Editing a minibinder against a Death-on-curing family protein

The target is a bacterial Death-on-curing family protein.

Target sequence: MMPLQSYGGEDLYPTIIDKAARLAFGLINNHPFIDGNKRIGTHAMLVFLALNDVELSYGDDELIDVIMSVAAGETNEKALRAWISSH

Starting binder sequence: MSRRDRFAPNSPAARRARRLIDRLWEAVEGAEPVDPAIARAIVRRVLELLIDFLRRVVDPDSPLLRAVLDIIDRLR

Predicted complex (target, then binder):
Amino acid sequence: MMPLQSYGGEDLYPTIIDKAARLAFGLINNHPFIDGNKRIGTHAMLVFLALNDVELSYGDDELIDVIMSVAAGETNEKALRAWISSH
Amino acid sequence: MSRRDRFAPNSPAARRARRLIDRLWEAVEGAEPVDPAIARAIVRRVLELLIDFLRRVVDPDSPLLRAVLDIIDRLR
């Protein structure tokens, strides 16, 4: 995977949010594990955001809802990225 | 202030990041892979991205960076 698939500028938010969304989406929807893919994808996303001082404002139910929507095929990678940006 | 100052050992940011990394690893350890080679490759890619970011924001001898390096060594 090329390290420049993100925004590519000096703006940290687009780059990190892109990478976080891509990791979560891939782990949730490629199903590399029998179960736990949602949990692994969520934690990978949260780690990347925390390392870049992005703290999301969400209730537990909001996070569960967006992750379940990604798993059901109702939320694509672009929409997940937008959800991250708005929270 | 710099990112290295925010992630100094035992800083609030470093402790939070470490807890989240531990939770990620626990989730991976508790999951049964569908194809072990593919699952290992995906987890390795995640850890490589984490290492790339950590090298930019922490000192080379940071316990946080060392923890992730130890995890990736165990994936082989």
């Amino acid at each position: 995977m090329m390290p420049l698939q993100s925004y590519g500028g000096e703006d940290l938010y687009p780059t990190i949010i892109d990478k976080a969304a891509r990791l979560a989406f891939g782990l949730i929807n490629n199903h590399p594990f029998i179960d736990g893919n949602k949990r692994i994808g969520t934690h990978a996303m949260l780690v990347f955001l925390a390392l870049n001082d992005v703290e999301l404002s969400y209730g537990d139910d909001e996070l569960i809802d967006v992750i379940m929507s990604v798993a059901a095929g109702e939320t694509n990678e672009k929409a997940l990225r937008a959800w991250i940006s708005s929270h | 202030m710099s990112r290295r100052d925010r992630f100094a050992p035992n800083s609030p940011a470093a402790r939070r990041a470490r807890r989240l990394i531990d939770r990620l690893w626990e989730a991976v350890e508790g999951a049964e892979p569908v194809d072990p080679a593919i699952a290992r490759a995906i987890v390795r890619r995640v850890l490589e991205l984490l290492i790339d970011f950590l090298r930019r924001v922490v000192d080379p001898d940071s316990p946080l960076l060392r923890a992730v390096l130890d995890i990736i060594d165990r994936l082989r």

Every structure here is a prediction, and every statement about binding is inferred from those predictions rather than measured.

1. The first round makes two binder edits, V34→K and I38→R. V34, in the loop between helices 2 and 3, lies against target P32, F33 and I34 and shares a backbone hydrogen bond with P32; I38 has no lasting contact. Predicted affinity decreases sharply, and the starting design is kept. The variant cannot be placed reliably on the target, so contacts cannot show whether one edit or the combination is responsible.

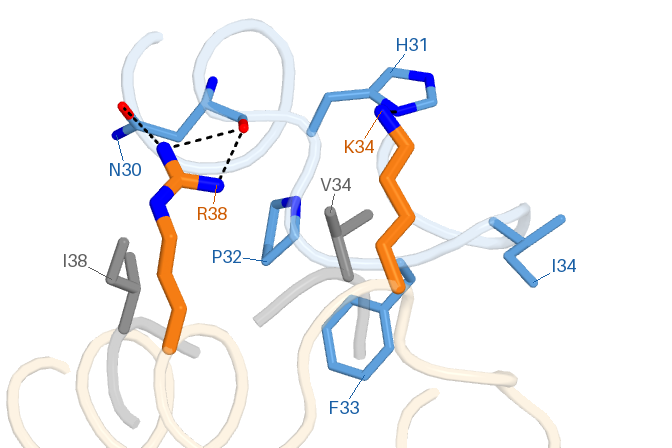
V34→K and I38→R near target N30 to I34, with old side chains in gray, new ones in orange and target residues in blue. Here and below, any dashes link polar atoms that lie close in one sampled model; some don't hold up in repeat predictions, and the text doesn't count them.

2. I72→R changes a residue in binder helix 4 that makes no consistent contact with the target. The edit is predicted to be neutral and is not carried forward. The arginine finds no partner either, which probably explains why exchanging a hydrocarbon for a charge matters so little here.

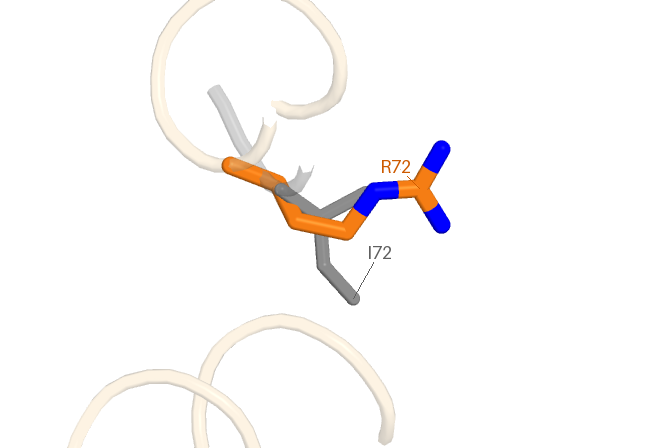
I72→R, with no target residue close enough to draw.

3. W25→R replaces a tryptophan in binder helix 2 that has no stable target contact. Computed binding goes up, making this the best design so far. R25 also stays off the target, but other contacts shift. Binder R6 gains a hydrogen bond to the backbone of target L51, binder V28 meets target F33 as binder A39 leaves it, and binder I42 moves from target L27 to N30. The benefit seems indirect, perhaps a small change in how the helices sit.

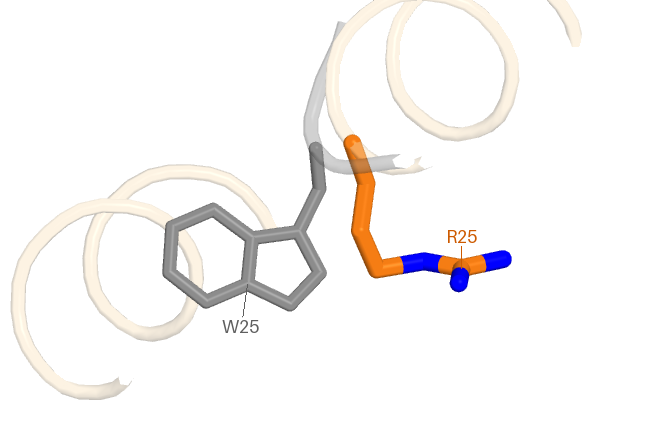
W25→R, with no target residue within drawing range.

4. I38→R is now made alone, on the design carrying R25. The isoleucine, in binder helix 3, has no regular partner on the target. This edit is predicted to be tolerated, with no clear gain, and I38 stays. The arginine only grazes target N30, apparently too marginal a contact to matter.

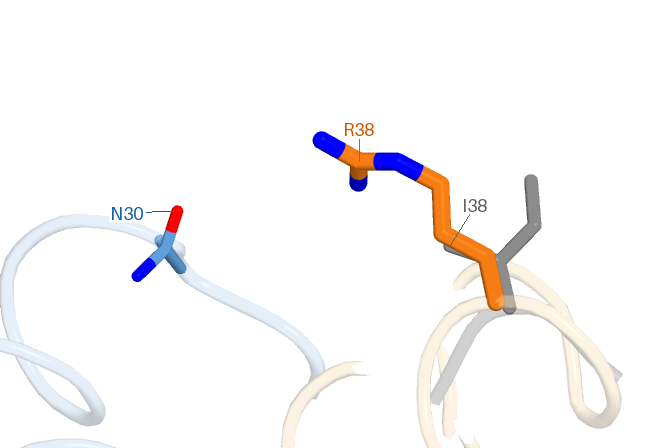
I38→R beside target N30.

5. This round combines L20→K, V34→K, L49→V and V58→A. Binder L20 touches target V47, V34 lies along target P32 to I34, L49 meets target R22 and L23, and V58 has no persistent contact. The set is expected to enhance affinity, and all four edits carry forward. K20 rests on target L46, V47 and A50 and forms a salt bridge with E55. K34 keeps the valine's contacts and adds target H31, hydrogen bonding to its backbone. V49 touches target L23 and F48, while A58 stays free. Lysine plausibly suits both sites because its hydrocarbon stem covers nonpolar surface while its amine reaches a polar partner, though no edit is isolated. The contrast with round 1 suggests that the effect of V34→K depends on the surrounding sequence.

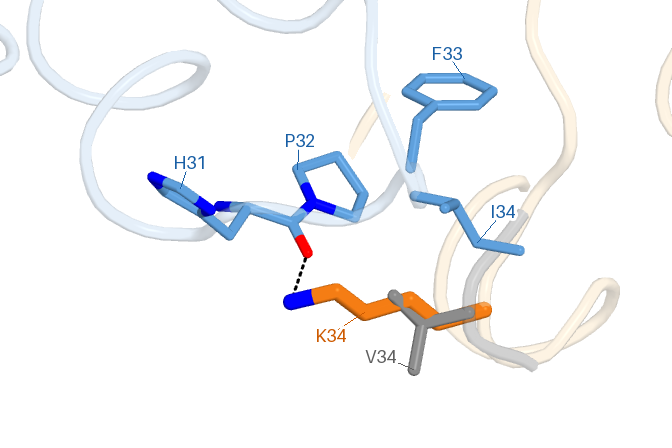
V34→K with target H31, P32, F33 and I34.

6. The edits are A27→W and L75→F. Binder A27 sits against target R39 and I40, and binder L75 against target F33. Together they are predicted to be severely damaging, and neither is kept. No dependable bound arrangement emerges. A tryptophan may not fit where a methyl group lets helix 2 approach the target closely, although the larger ring at position 75 could also interfere.

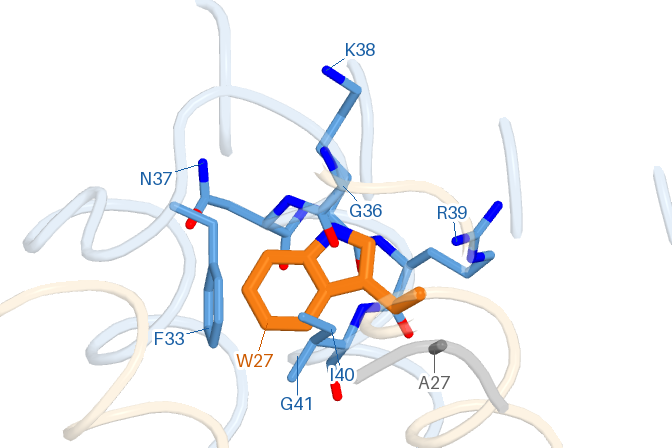
A27→W laid onto the earlier design's pose, near target F33, R39 and I40.

7. A31→R and E32→Y alter adjacent binder loop residues. A31 touches target F33, while E32 leans on target I34 and pairs with its backbone. Computed binding goes down steeply, so the pair is dropped. The variant's position on the target is uncertain. One possibility is that a long, charged side chain next to target F33 displaces the loop, but the tyrosine's part cannot be separated.

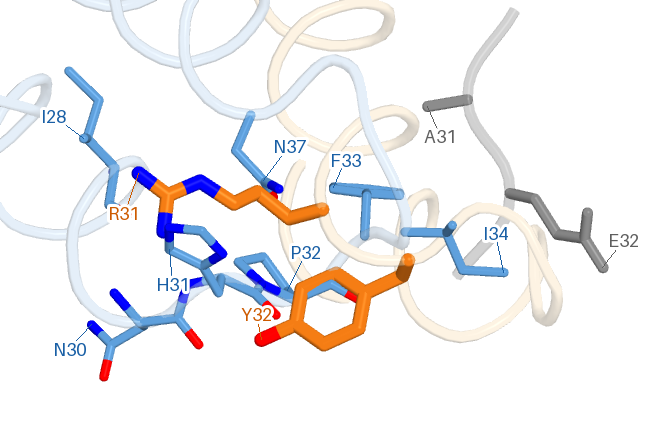
A31→R and E32→Y overlaid on the earlier pose, near target P32, F33 and I34.

8. R6→K, F7→S, L24→E and V28→I are made together. Binder R6 forms a salt bridge with target D53, F7 touches target L51, L24 nestles among target I40, H43, A44 and V47, and V28 meets target I40. The combination is expected to reduce affinity greatly and is discarded. It yields no trustworthy complex. Burying a carboxylate in the largely nonpolar site of L24 is a likely cost, as is removing the F7 ring, though neither is tested alone.

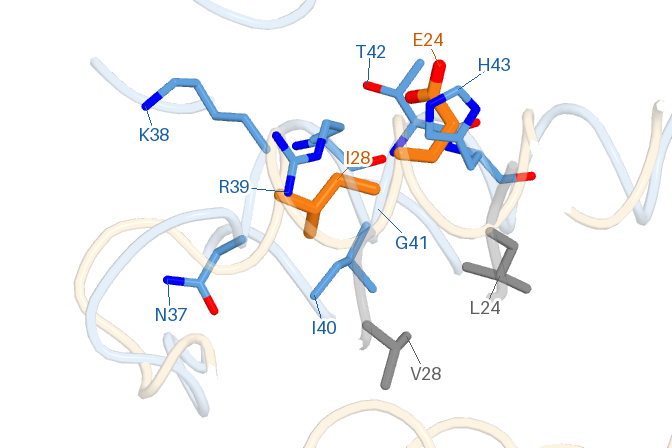
L24→E and V28→I placed on the earlier pose, with target N37 to H43.

9. P33→V changes the binder loop proline that rests on target F33. Predicted affinity decreases markedly, and the proline stays. Valine still touches F33, and binder E32 gains a backbone hydrogen bond to target D35. However, binder K34 loses its hydrogen bonds to the backbones of target H31 and P32, along with its packing against P32. Proline restricts backbone rotation, so it probably holds its neighbor in position for those bonds.

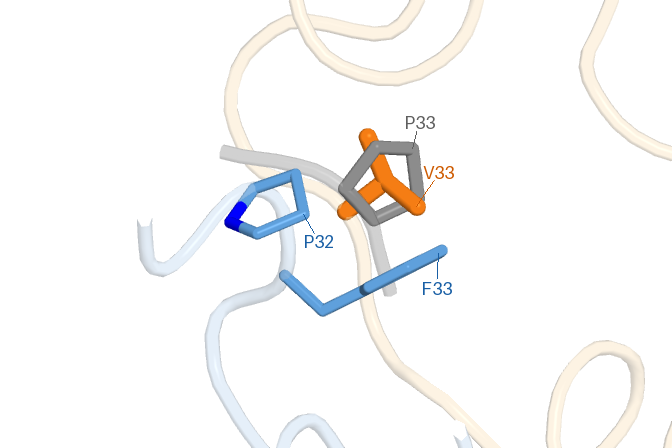
P33→V next to target P32 and F33.

10. V43→G removes a side chain in binder helix 3 that contacts target F33. This single edit is predicted to be strongly deleterious and is not retained. Glycine makes no lasting contact with the target. It probably leaves a gap beside the aromatic ring, and its flexibility may also weaken the helix.

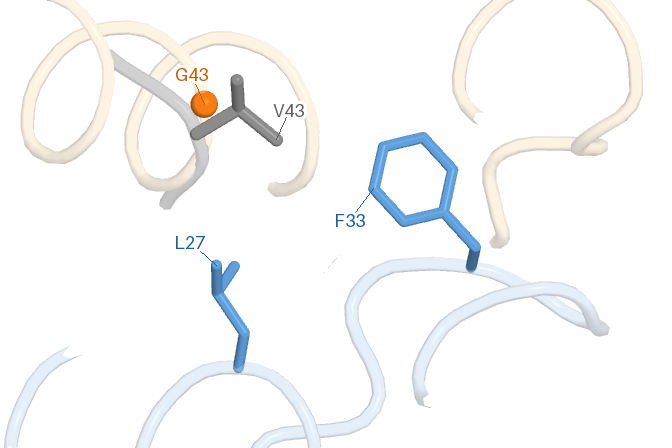
V43→G with target L27 and F33.

11. The round brings together D35→W, I42→L, L54→I and L64→Q. Binder I42 lies on target N30 and P32, and L54 on target L51; binder D35 and L64 just brush target P32 and L51, respectively. Computed binding goes down a long way, leaving the best design so far unchanged. No reliable binding geometry is found, so the cause is unresolved. Leucine and isoleucine branch at different carbons, and even those swaps could disturb a close fit.

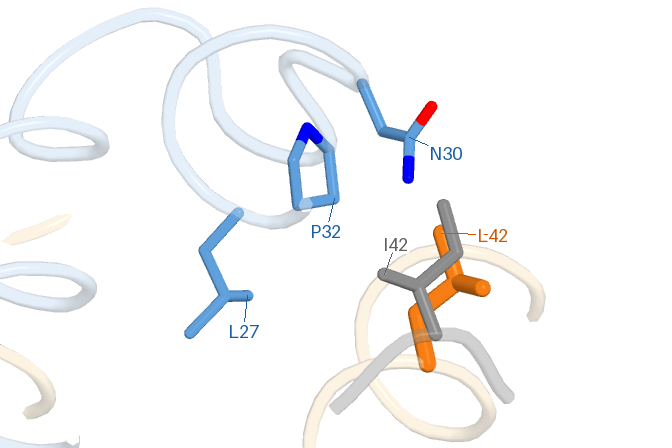
I42→L among target L27, N30 and P32.

12. V28→S and A31→P fall where binder helix 2 runs into the loop. V28 contacts target I40, and A31 contacts target F33. A large decrease in predicted affinity follows, and both edits are set aside. The binder has no well-defined placement. Serine would offer I40 less nonpolar surface, and proline could force an unsuitable turn in the loop; either might contribute.

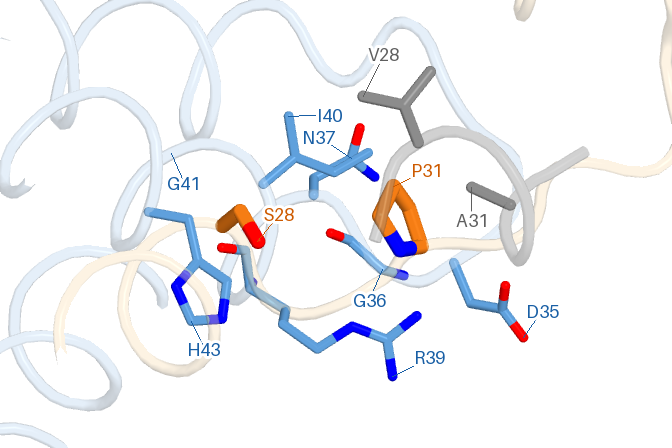
V28→S and A31→P superposed on the earlier pose, near target D35, R39 and I40.

13. Next come R3→H, K20→I, P33→D and V49→H. Binder R3 has no consistent contact, K20 spans target L46, V47 and A50 and pairs with E55, P33 touches target F33, and V49 meets target L23 and F48. The set is predicted to be highly damaging and is dropped. Without a convincing model of the complex, the reasons are tentative: isoleucine cannot form the salt bridge, the loop loses its proline, and histidine brings polarity to a hydrophobic patch.

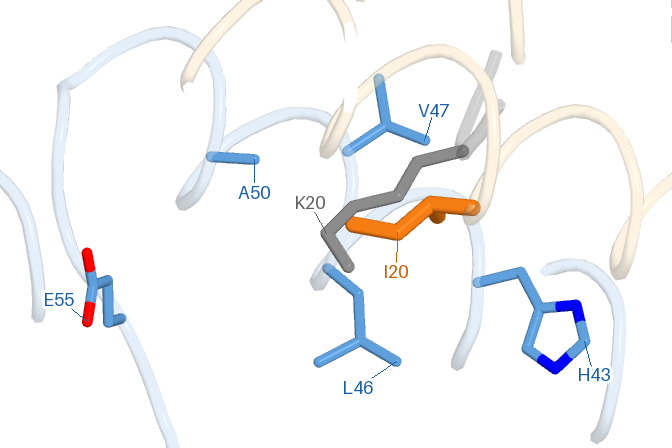
K20→I with target H43, L46, V47, A50 and E55.

14. A17→S and L47→I change binder residues that lightly touch target L51 and A44, respectively. The pair is expected to reduce affinity substantially and is not adopted. S17 skims target A50 and L51, and I47 has no stable contact. Elsewhere, binder K20 leaves target V47, and binder K34 and A39 lose their packing against target P32. Binder I42 gains target L27, but binder R45 comes near the like-charged target R22. These scattered changes suggest that the helices shift, although the contacts do not reveal which edit moves them.

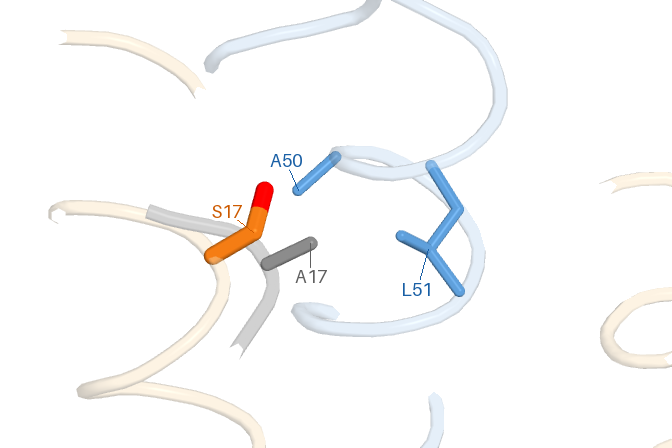
A17→S beside target A50 and L51.

15. This round pairs F53→V with D73→E. Binder F53 lies against target L51 and N52, and D73 has no regular contact. Predicted affinity increases, and the variant becomes the best design so far. V53 sits against target F48 and L51, E73 stays off the interface, and binder R3 gains a salt bridge with target D53. The smaller valine may let helix 3 settle onto the hydrophobic surface, though an indirect effect of E73 cannot be excluded.

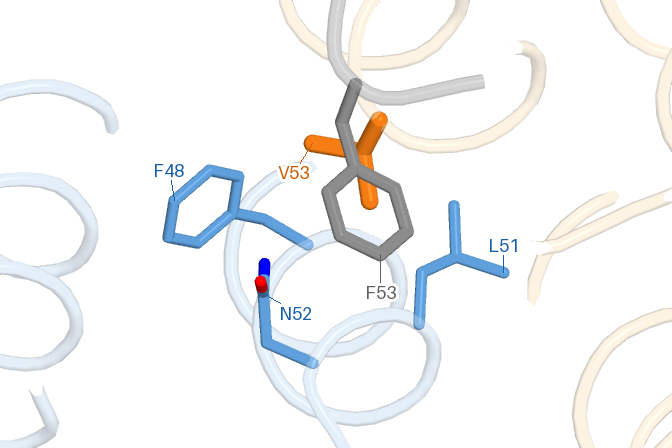
F53→V with target F48, L51 and N52.

16. R6→K and P33→F are tried together. Binder R6 touches target D53 and forms a salt bridge with it, and P33 rests on target F33. Computed binding goes down, and neither edit is kept. Both new side chains preserve those contacts. Binder E32 and D35 gain backbone hydrogen bonds with target D35 and P32, respectively, and binder I38 reaches target P32. Yet binder K34 loses its hydrogen bonds to target H31, and binder R3 its salt bridge. As in round 9, removing the proline may rearrange the loop at K34's expense.

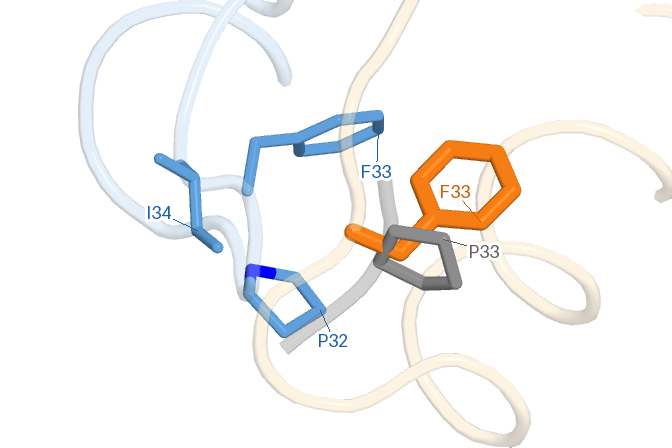
Binder P33→F against target P32, F33 and I34.

17. The edits are A31→G, K34→E, R55→I and V57→G. Binder A31 touches target F33, K34 hydrogen bonds with target H31 and P32 while covering P32 to I34, R55 has no persistent contact, and V57 grazes target L51. Predicted affinity decreases sharply, so the set is discarded. E34 retains only target I34, G31 brushes target F33 and D35, and I55 and G57 have no partner. Binder I42 also leaves target N30. Loss of the lysine's bonding is a plausible cause, possibly compounded by two flexible glycines.

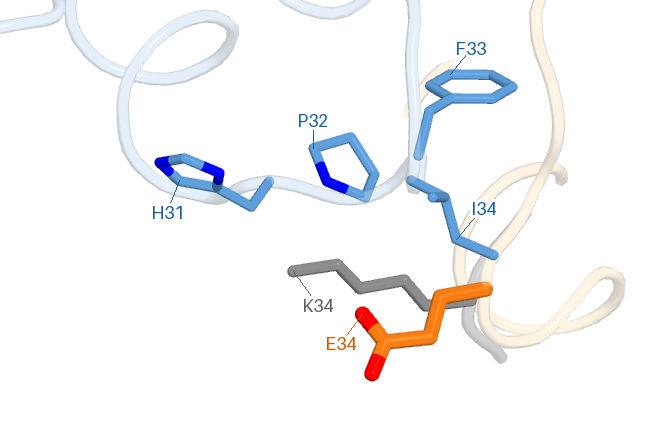
K34→E alongside target H31 to I34.

18. A17→G, I21→V, R23→L and V57→A each shorten a binder side chain. I21 contacts target V47, R23 lies against target H43, and A17 and V57 only skim target L51. The combination is predicted to be very deleterious and is not carried forward. The complex cannot be modelled with confidence. Trimming several residues probably thins the packing along the target helix, and glycine may destabilize binder helix 2.

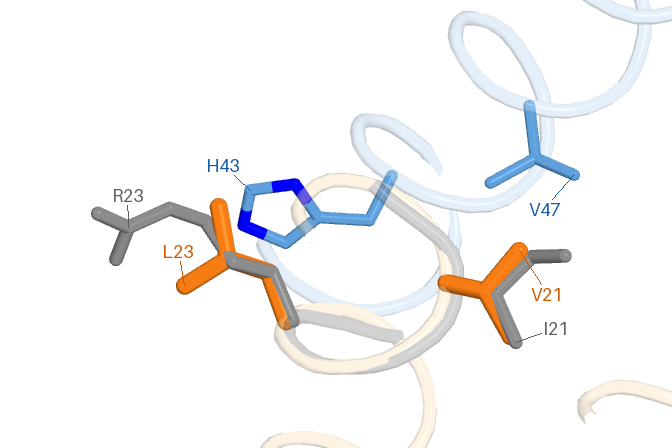
R23→L and I21→V with target H43 and V47.

19. E32→K and R56→F make up this round. Binder E32 touches target I34 and pairs with its backbone, while R56 lies against target G9 and hydrogen bonds to its backbone. The pair is expected to reduce affinity and is not kept. K32 preserves the I34 contacts, but F56 merely brushes target S6, and binder R3 loses its salt bridge with target D53. A phenylalanine side chain cannot donate arginine's hydrogen bond, which may explain the decline, although the charge reversal could also matter.

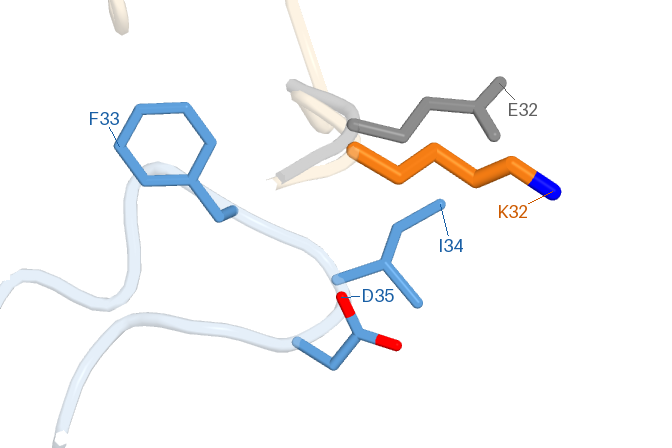
E32→K near target F33, I34 and D35.

The best design overall comes from round 15. It carries L20→K, W25→R, V34→K, L49→V, F53→V, V58→A and D73→E, and its predicted affinity is far higher than that of the starting design.

Final binder sequence: MSRRDRFAPNSPAARRARRKIDRLREAVEGAEPKDPAIARAIVRRVLEVLIDVLRRVADPDSPLLRAVLDIIERLR

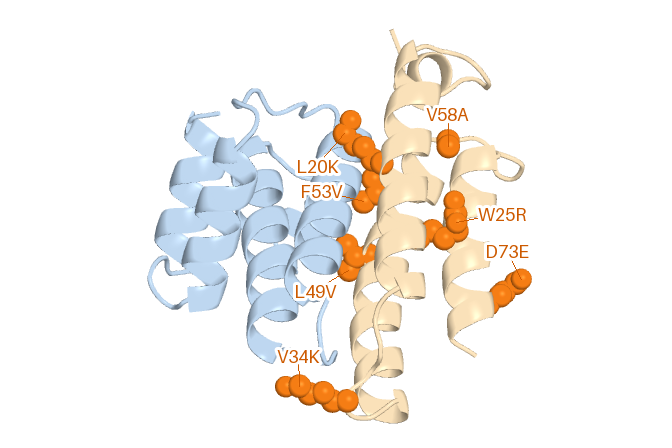
The final complex, with the target in pale blue, the binder in pale orange and side chains that differ from the start as orange spheres.

For this target, the predictions favor a nonpolar binder face built on helices 2 and 3. Binder I21, L24, A27 and V28 cover the target helix from R39 to V47. Binder V46, V49, L50, V53 and L54 cover target L23, L27, V47, F48 and L51, with F7 joining from helix 1. More bulk is not always favored: valines at 49 and 53 both arrive in sets predicted to be beneficial.

Along target H31 to I34, the predictions favor a well-shaped loop that pairs backbone to backbone through binder positions 32 and 34. Binder P33 and V43, both against target F33, have the clearest support, since replacing either alone sharply lowers computed binding. Around the hydrophobic center, long, positively charged side chains appear to suit the target: binder R3 and R6 meet target D53, R16 and K20 meet target E55, K34 bonds to target H31, and R56 to target G9.

The predictions argue against replacing the loop proline or stripping the side chain from position 43. Less certainly, because the edits come in groups, they also disfavor bulky residues at binder 27 and 31, acidic ones at 24 and 34, and polar ones at 7, 28 and 49.